The target is GTP cyclohydrolase from Oxalobacteraceae, possibly a single domain of it, and the starting design is an antibody Fv with a heavy chain (HC) and a light chain (LC). Every structure here is a computed model, and every effect on binding is inferred from a computed interface score, not from an experiment. Residues are numbered sequentially along each chain as shown, not by an antibody scheme.

Target sequence: MFIISFTYTKSASEIDPLLTAHRQYLQEHFASGSFVMSGRKVPRNGGIILVDAMERADVEAIMQEDPYFIGDVATYEITEFVPSMTAEILSSFQPVKQN
Starting design: VH: EVQLVESGGGLVQPGGSLRLSCAASGFTISDYLIHWVRQSPGKGLEWVARIWLPFGITRYADSVKGRFTISADTSKNTAYLQMNSLRAEDTAIYYCSRQDYYKGNYLDYWGQGTLVTVSS VL: DIQMTQSPILLSASVGDRVTITCRASQDVKSVLAWYQQRTNGSPRLLIYSASNLQSGVPSRFSGSRSGTDFTLTISSLQPEDEADYYCQQMFKTPYTFGAGTKVEIK

Computed backbone of the complex, before any changes:
Amino acid sequence: MFIISFTYTKSASEIDPLLTAHRQYLQEHFASGSFVMSGRKVPRNGGIILVDAMERADVEAIMQEDPYFIGDVATYEITEFVPSMTAEILSSFQPVKQN
Amino acid sequence: EVQLVESGGGLVQPGGSLRLSCAASGFTISDYLIHWVRQSPGKGLEWVARIWLPFGITRYADSVKGRFTISADTSKNTAYLQMNSLRAEDTAIYYCSRQDYYKGNYLDYWGQGTLVTVSS
Amino acid sequence: DIQMTQSPILLSASVGDRVTITCRASQDVKSVLAWYQQRTNGSPRLLIYSASNLQSGVPSRFSGSRSGTDFTLTISSLQPEDEADYYCQQMFKTPYTFGAGTKVEIK
Repeated sequence: MFIISFTYTKSASEIDPLLTAHRQYLQEHFASGSFVMSGRKVPRNGGIILVDAMERADVEAIMQEDPYFIGDVATYEITEFVPSMTAEILSSFQPVKQN
Repeated sequence: EVQLVESGGGLVQPGGSLRLSCAASGFTISDYLIHWVRQSPGKGLEWVARIWLPFGITRYADSVKGRFTISADTSKNTAYLQMNSLRAEDTAIYYCSRQDYYKGNYLDYWGQGTLVTVSS
Repeated sequence: DIQMTQSPILLSASVGDRVTITCRASQDVKSVLAWYQQRTNGSPRLLIYSASNLQSGVPSRFSGSRSGTDFTLTISSLQPEDEADYYCQQMFKTPYTFGAGTKVEIK
């Protein structure tokens, strides 16, 4: 699984016009099952997206679709991890439990 | 068929102004990003500016910021580059190119280019 | 600014040869790298996008790959019409910088 962490590099006046397009982008990937969770950072300077994908290249392709990336209003970091431990409601993401 | 046709290049004195045009056909520019990229002997390709037309968001290279303005007239399906306070180092072939913002960050179609020469 | 260091500057090869051009980014650009071809007196043409994806209408002898910040354009069997200049461009972070180019010529 992957974490996309983006951090704003522009002011709210440049980000806010993109908000509707960014939400549509998130909704499309939630509908496909690629996105598991998303939320704002604290302090509120960006966001986090939890991604269920097999390949880093697929996550980098999904990142390029984000209106915040296209609009050059944020920087992006991508972290890969193995979900070896989860809470019960997320147990379907554990590699051992999917049998 | 997707086409981009640049025009408006020519010879201009330092400190002068030119307006370049990028006439698009085969697609509606209001759904895309339009970029200007220039090419000079010895300096190669240099990204200059872009406009994201659904949102009117513009970005510029530092070397042209404050002197150049990218704009568009969607009723004419045409983008523009207004170049003011021209310098010798602005001498180049200027290309316009297209980016589909739903597909990613790359320039999928380019025009033939228009030459701008800045000399006394 | 992200520098794109392209090598070789000049490559001379025979028809049928495997040709490899490299491009190194000065910092991580993810896979947000494109390759362009420019023939003499022509404009740039997109070959490869997102490091490894072949653009529609480009011959399958062209391929792209990535290892970290190192990117490679490969022509599996060089053809006469592939004589051109080749450029990489990162579009991860503004300004969207290009490599200096590689001239490929036929022996």

In the starting model, the Fv sits across two helical stretches of the target (E14 to A21 and E60 to G71) and the strand that follows them. HC W52 rests on target L18, P67, I70 and G71, flanked by HC F55 on P17 and L18 and HC I57 on L18. HC L33 and HC Y101 meet I70. HC R50 hydrogen-bonds to the backbone of I70, while HC R59 forms salt bridges with target E14 and D72 despite having K10 nearby. On the light-chain side, K30, S31 and R66 gather around target E60, V32 and F92 cover F69, S50 bonds to Q64, and T94 bonds to D72. Each design below is compared with the running best, which at first is this starting design.

The first design carries three mutations: F to Y at HC position 55, N to K at HC position 105, and S to V at LC position 31. The old F55 rests on target P17 and L18, N105 on F69, and S31 hydrogen-bonds to E60 through both backbone and side chain. Together, the mutations seem to enhance predicted affinity, and all three are carried forward. Y55 keeps L18, K105 makes no lasting contact, and V31 retains its backbone hydrogen bond to E60 while reaching A57. The added apolar contact at A57 may help, but the three effects cannot be separated.

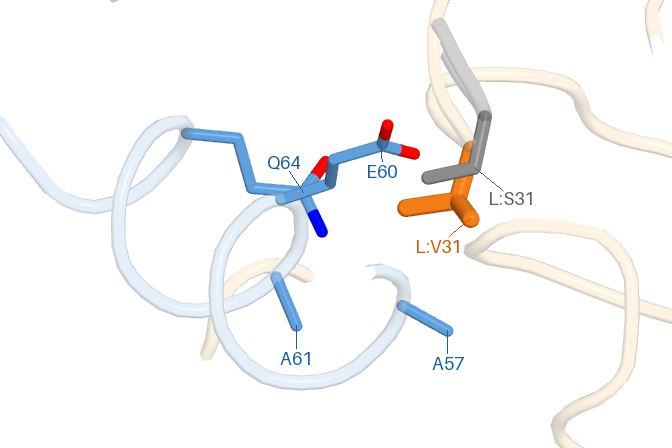
LC S31V, with the old side chain in gray, the new one in orange and target residues A57, E60, A61 and Q64 in blue. Each close-up shows one of several predicted models, with close polar atoms joined by dashes; some don't hold up in repeat predictions, and the text doesn't count them.

The next design changes L to I at HC position 33 and I to L at HC position 57. L33 rests on target I70, and I57 on L18. Under this pair, predicted binding to the target is better, and both mutations join the running best. I33 now only grazes I70, whereas L57 lies against E14 and G71, and the unchanged HC R59 settles against K10. The gain may come from the new contacts around position 57, since position 33 gives contact up.

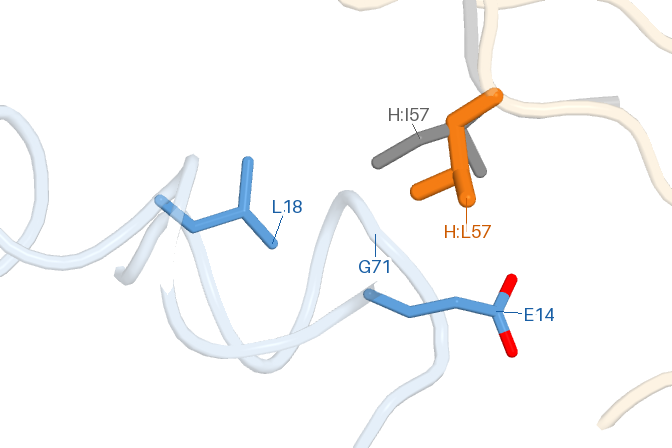
HC I57L beside target residues E14, L18 and G71.

Two light-chain mutations follow: V to S at position 32 and S to N at position 50. V32 covers target Q64 and F69, and S50 hydrogen-bonds to Q64. With both installed, the binder is predicted to prove inferior, so neither is kept. S32 and N50 each hydrogen-bond to Q64, but nothing at position 32 now covers F69. Swapping an apolar side chain for a small polar one beside an aromatic ring is the likely cost.

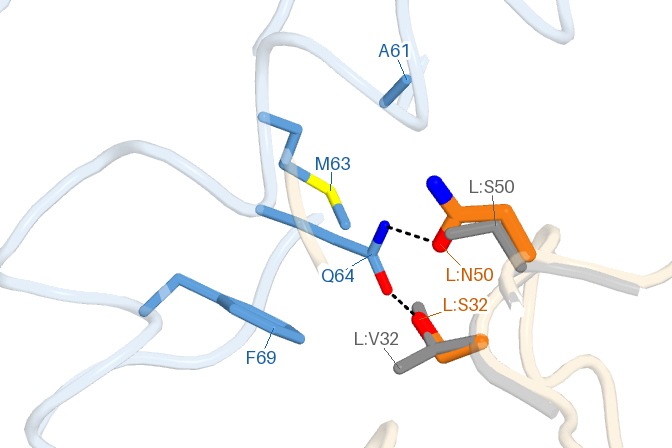
LC V32S and S50N near target residues A61, M63, Q64 and F69.

Another light-chain pair changes F to V at position 92 and T to H at position 94. F92 rests on target M63 and F69, while T94 both touches and hydrogen-bonds to D72. Given these mutations, the variant is expected to fall short of the running best, which stays as it was. V92 keeps F69 but loses M63, and H94 keeps only its hydrogen bond to D72. Elsewhere, HC R50 takes over the salt bridge with D72 from HC R59, and HC K105 bonds to Q64 and F69. With contacts both won and lost, the model gives no clear cause.

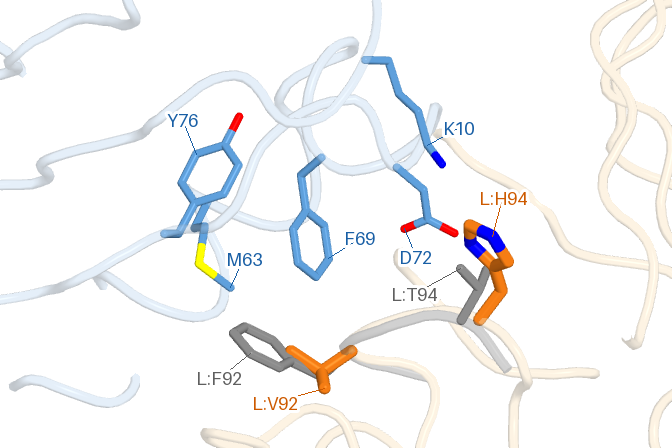
LC F92V and T94H facing target residues K10, M63, F69, D72 and Y76.

The next design changes V to Y at LC position 32 and F to L at LC position 92. These are the light chain's two covers for target F69, with V32 also touching Q64 and F92 also touching M63. If the binder is edited this way, it is predicted to bind the target far less strongly, and the running best stands. The model is too uncertain for any new contacts to be read. One possible reason is that the much larger Y does not fit where V sat.

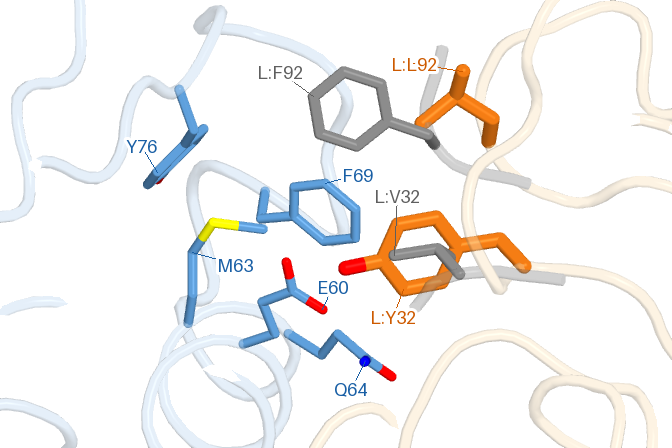
LC V32Y and F92L among target residues E60, M63, Q64, F69 and Y76.

One mutation on each chain comes next: R to N at HC position 59 and T to A at LC position 94. R59 forms salt bridges with target E14 and D72, hydrogen-bonds to the backbone of G71 and D72, and lies along K10. T94 touches and hydrogen-bonds to D72. The pair seems to diminish predicted affinity and is dropped. N59 merely brushes K10, G71 and D72, and A94 has only slight contact with D72. The likely reason is lost charge pairing, since N is neutral and cannot form a salt bridge with either acid.

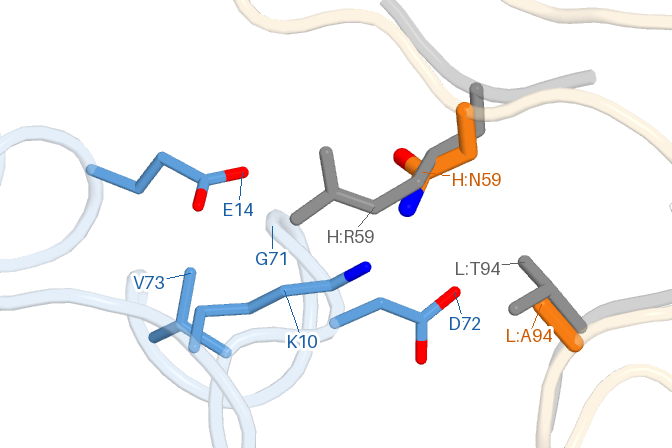
HC R59N and LC T94A around target residues K10, E14, G71, D72 and V73.

Three mutations are then combined: Y to N at HC position 102, M to L at LC position 91, and F to V at LC position 92. Y102 has no lasting contact with the target, M91 grazes F69, and F92 rests on M63 and F69. Under this trio, predicted binding is about the same, and the running best is unchanged. N102 glances off target E65, L91 still grazes F69, and V92 holds F69 without M63. The surviving contact with F69 may explain why so little changes.

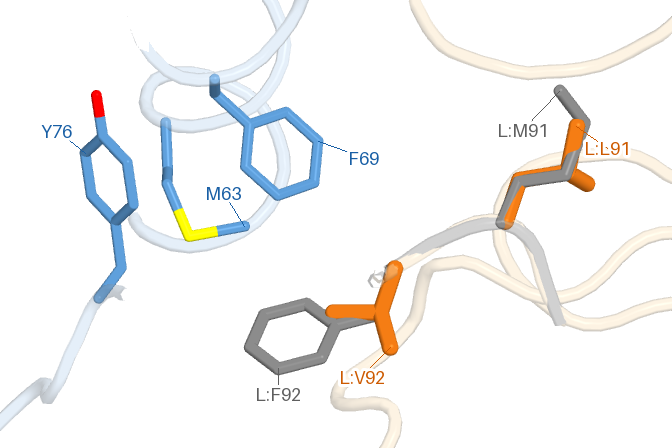
LC F92V and M91L near target residues M63, F69 and Y76.

The next design alters three HC positions: R to F at 50, Y to E at 55, and L to G at 57. R50 hydrogen-bonds to the backbone of target I70, Y55 rests on P17 and L18, and L57 on E14 and G71. With these installed, the binder is predicted to prove far inferior, and none is kept. No trustworthy contacts emerge from the model. A charged E is poorly suited to apolar P17 and L18, and G has no side chain to offer, though the share of each mutation is unknown.

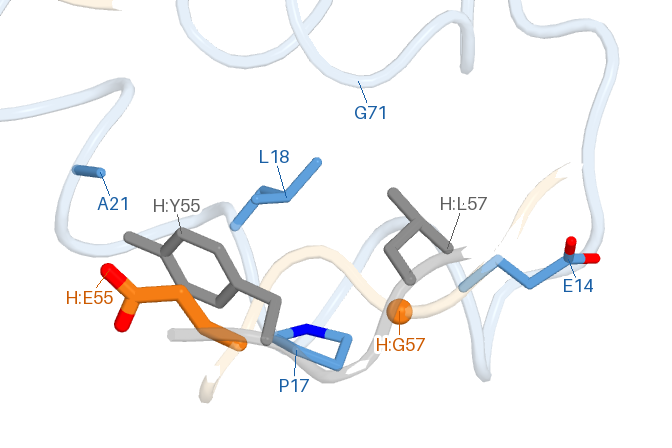
HC Y55E and L57G over target residues E14, P17, L18, A21 and G71.

Two mutations follow at residues without lasting target contact: Y to K at HC position 102 and K to E at LC position 93. Given this pair, the variant is expected to surpass the running best, and it takes that place with both mutations. K102 still makes no lasting contact, and E93 grazes target D72 and T75. Nearby, HC R50 gains a salt bridge with D72 as HC R59 loses its own, and HC K105 now covers F69 and hydrogen-bonds to its backbone. The direct contacts do not explain the gain, especially with acidic E93 so close to acidic D72.

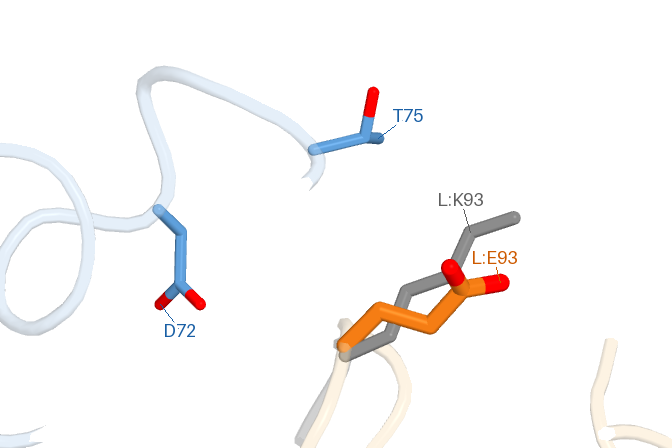
LC K93E beside target residues D72 and T75.

Two tryptophans come next, Y to W at HC position 55 and K to W at HC position 105. Y55 rests on target L18. K105 is now busy: its backbone hydrogen-bonds to Q64, and its side chain bonds to the backbone of F69, covers F69 and I70, and forms a salt bridge with D72. If the binder is edited this way, it is predicted to bind far less strongly, so the running best remains. No reliable new contacts can be read. A likely factor is that W105 has no charge with which to pair with D72.

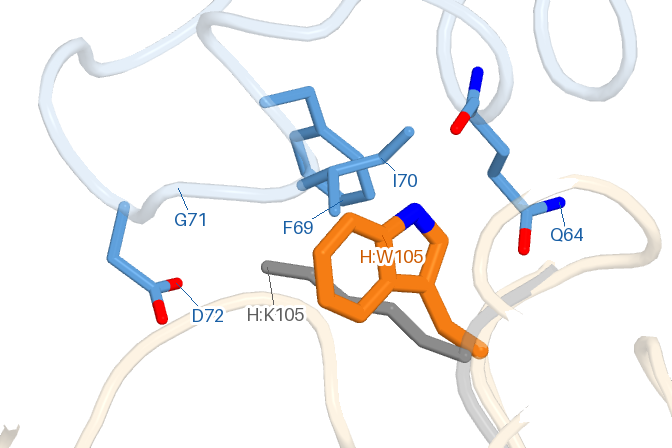
HC K105W, laid onto the earlier design's pose, with target residues Q64, F69, I70, G71 and D72.

The following design has G to L at HC position 104, S to A at LC position 50, and Y to E at LC position 96. G104 and S50 only graze target Q64, while Y96 touches and hydrogen-bonds to D72. The three seem to diminish predicted affinity, and all are set aside. L104 does find A61, Q64 and E65, but A50 and E96 have no lasting contact, and HC R50 loses its salt bridge with D72. The loss of Y96's contacts with D72 may outweigh what L104 gains.

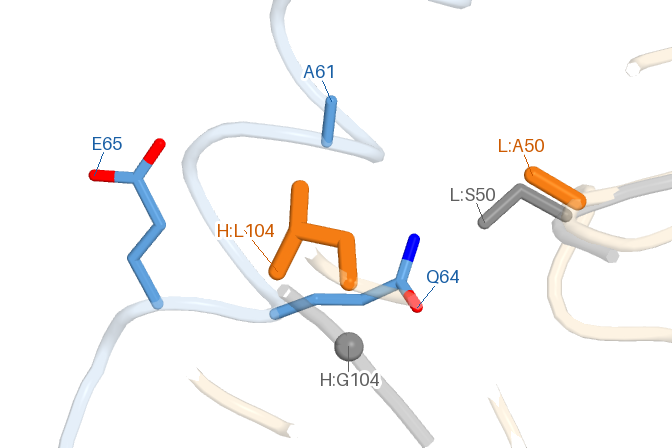
HC G104L and LC S50A near target residues A61, Q64 and E65.

Two heavy-chain side chains then become smaller, Y to S at position 55 and L to V at position 57. Both old residues rest on target L18. Under this pair, predicted binding is far worse, and the running best holds. S55 just brushes P17 and L18, and V57 has only a slight touch on E14. The smaller side chains probably leave L18 poorly covered, though the pair does not show which matters more.

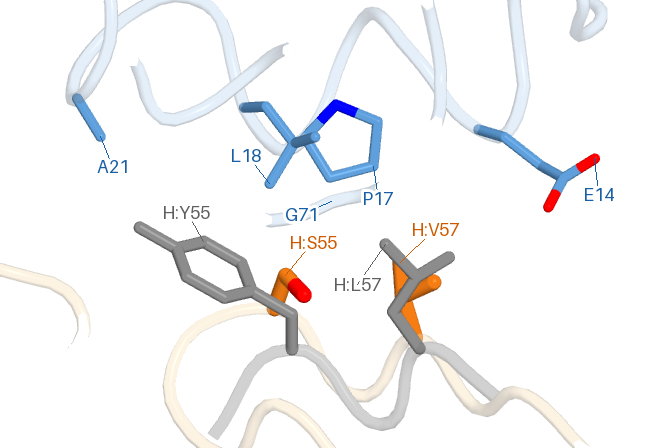
HC Y55S and L57V above target residues E14, P17, L18, A21 and G71.

The next design returns HC position 33 from I to L and changes V to T at LC position 32. I33 grazes target I70, and V32 covers Q64 and F69. With both installed, the binder is predicted to prove roughly equivalent, so the running best is retained. L33 rests on I70, while T32 still covers Q64 and F69 and adds a hydrogen bond to Q64. T may be tolerated because, though partly polar, it keeps its contact with F69.

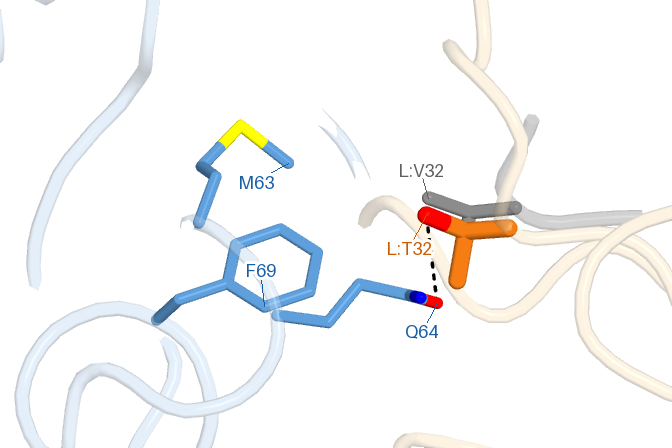
LC V32T near target residues M63, Q64 and F69.

I to L at HC position 33 appears again, now with D to Y at HC position 100. I33 grazes target I70, and D100 makes no lasting contact. Given these mutations, the variant is expected to about equal the running best, which is not replaced. L33 rests on I70, but the neighboring HC Y101 loses that same residue, and Y100 touches nothing steadily. One apolar contact with I70 seems to stand in for another.

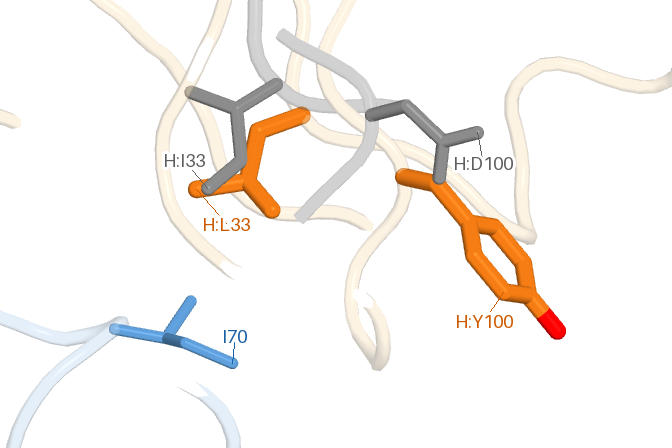
HC I33L and D100Y, with target residue I70.

D to Y at HC position 100 is next paired with V to T at LC position 32. D100 has no lasting target contact, and V32 covers target Q64 and F69. If the binder is edited this way, it is predicted to bind about as strongly, and neither mutation is adopted. Y100 again finds no steady partner, while T32 keeps F69 and hydrogen-bonds to Q64. That bond may compensate for T32's reduced contact with Q64.

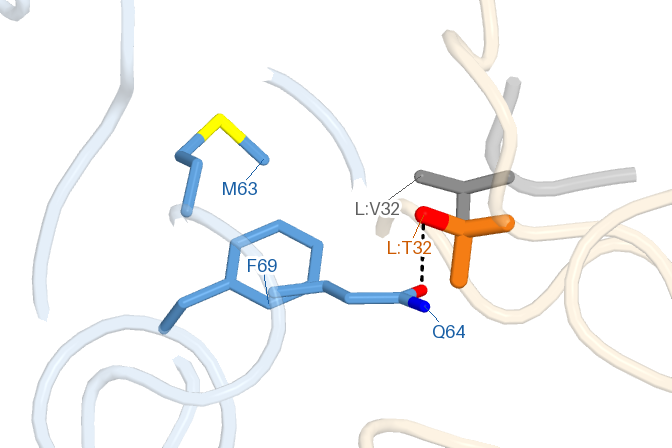
LC V32T in the pairing with HC D100Y, near target residues M63, Q64 and F69.

Another heavy-chain pair changes I to V at position 33 and K to I at position 105. I33 grazes target I70, and K105 holds its bonds to Q64 and F69, its cover over F69 and I70, and its salt bridge with D72. The pair seems to diminish predicted affinity and is not kept. V33 also only grazes I70. I105 keeps the backbone hydrogen bond to Q64 and covers Q64, F69 and I70, but an uncharged side chain cannot pair with D72, which is the likelier source of the loss.

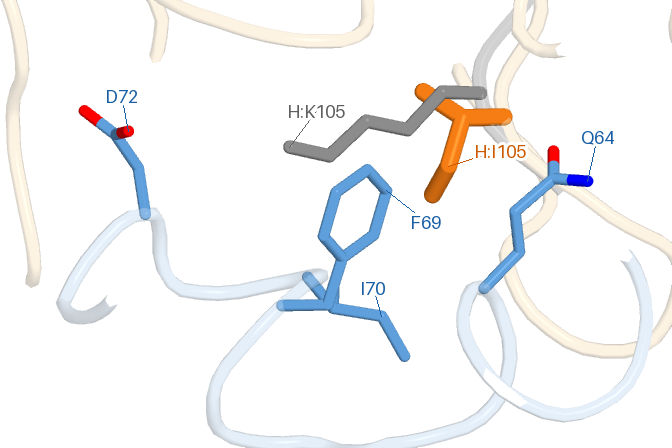
HC K105I among target residues Q64, F69, I70 and D72.

Y to W at HC position 55 returns, this time with E to T at LC position 93. Y55 rests on target L18, and E93 grazes D72 and T75. Under this pair, predicted binding is worse, so both are dropped. W55 spreads over P17, L18 and A21, and T93 grazes D72 alone. The wider contact of W55 does not explain the loss, and the pair leaves its source open.

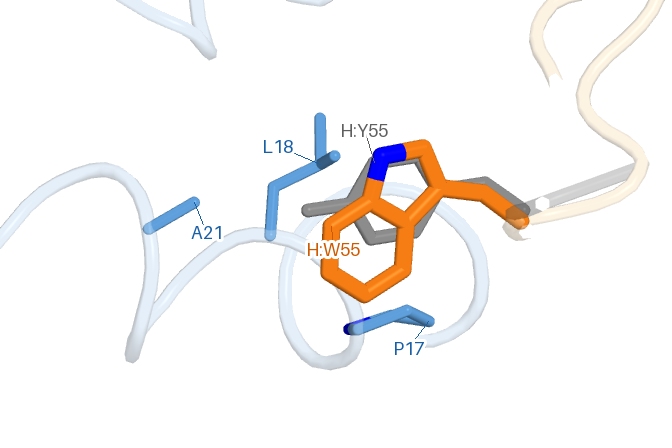
HC Y55W over target residues P17, L18 and A21.

The last design has Y to L at HC position 55 and E to D at LC position 93. Again, Y55 rests on target L18 and E93 grazes D72 and T75. With both installed, the binder is predicted to prove inferior, and the running best stands. L55 only skims L18, and D93 places its negative charge close to that of D72. Weaker cover at L18 and like-charge repulsion could each contribute.

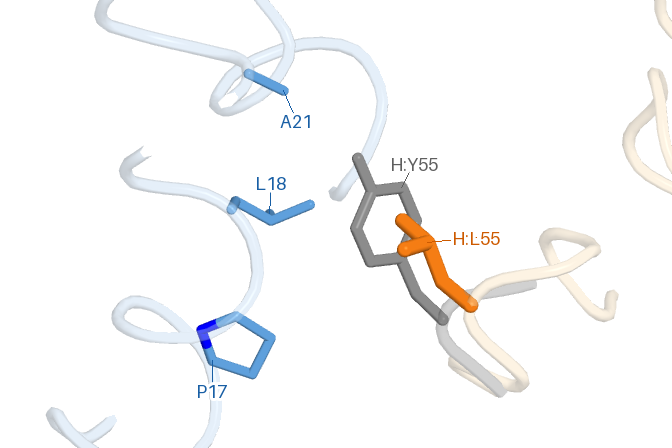
HC Y55L near target residues P17, L18 and A21.

The overall best is therefore the design that introduced HC Y102K and LC K93E on top of the earlier gains. It differs from the start by HC L33I, F55Y, I57L, Y102K and N105K and LC S31V and K93E, and is predicted to bind far better than the starting design.

Final design: VH: EVQLVESGGGLVQPGGSLRLSCAASGFTISDYIIHWVRQSPGKGLEWVARIWLPYGLTRYADSVKGRFTISADTSKNTAYLQMNSLRAEDTAIYYCSRQDYKKGKYLDYWGQGTLVTVSS VL: DIQMTQSPILLSASVGDRVTITCRASQDVKVVLAWYQQRTNGSPRLLIYSASNLQSGVPSRFSGSRSGTDFTLTISSLQPEDEADYYCQQMFETPYTFGAGTKVEIK

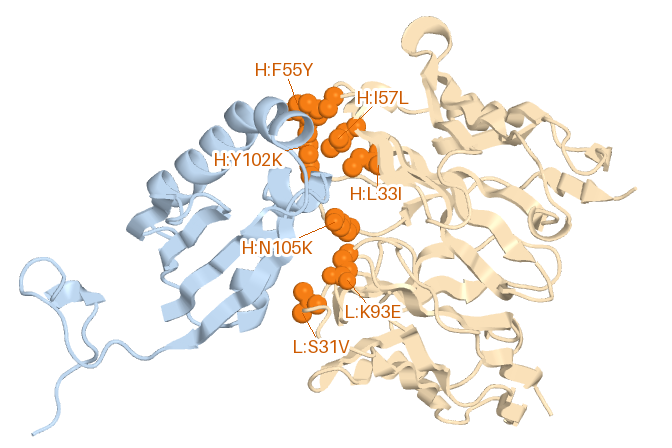
The whole final complex, with the target in pale blue, the binder in pale orange and the side chains that differ from the start as orange spheres.

For this target, the predictions favor a heavy chain that covers the apolar patch around L18 and I70 and places positive charge beside D72 and E14. HC position 55 favors Y: E, S, W and L all fare worse there, though always alongside other mutations. HC position 57 favors L, with G and V appearing only in much weaker combinations. HC W52 spans the patch throughout but is never varied. At HC position 33, I and L look interchangeable.

HC R59 and K105 appear to need their positive charge. N at 59 and W or I at 105 accompany losses, and R50 probably belongs with them, though its only replacement comes in a triple mutation. On the light chain, position 32 favors V or T, which keep contact with F69; S and Y are poorer choices in the pairs tried. F92 is a sound default, but V is tolerated in one combination. T94 and Y96 are best kept for their contacts with D72, and V31 suits the spot beside E60. E93 belongs to the best design for reasons the contacts do not reveal, and both T and D appear there only in weaker pairs. The things to avoid are small or charged side chains over L18, loss of positive charge near D72, and bulk at LC position 32.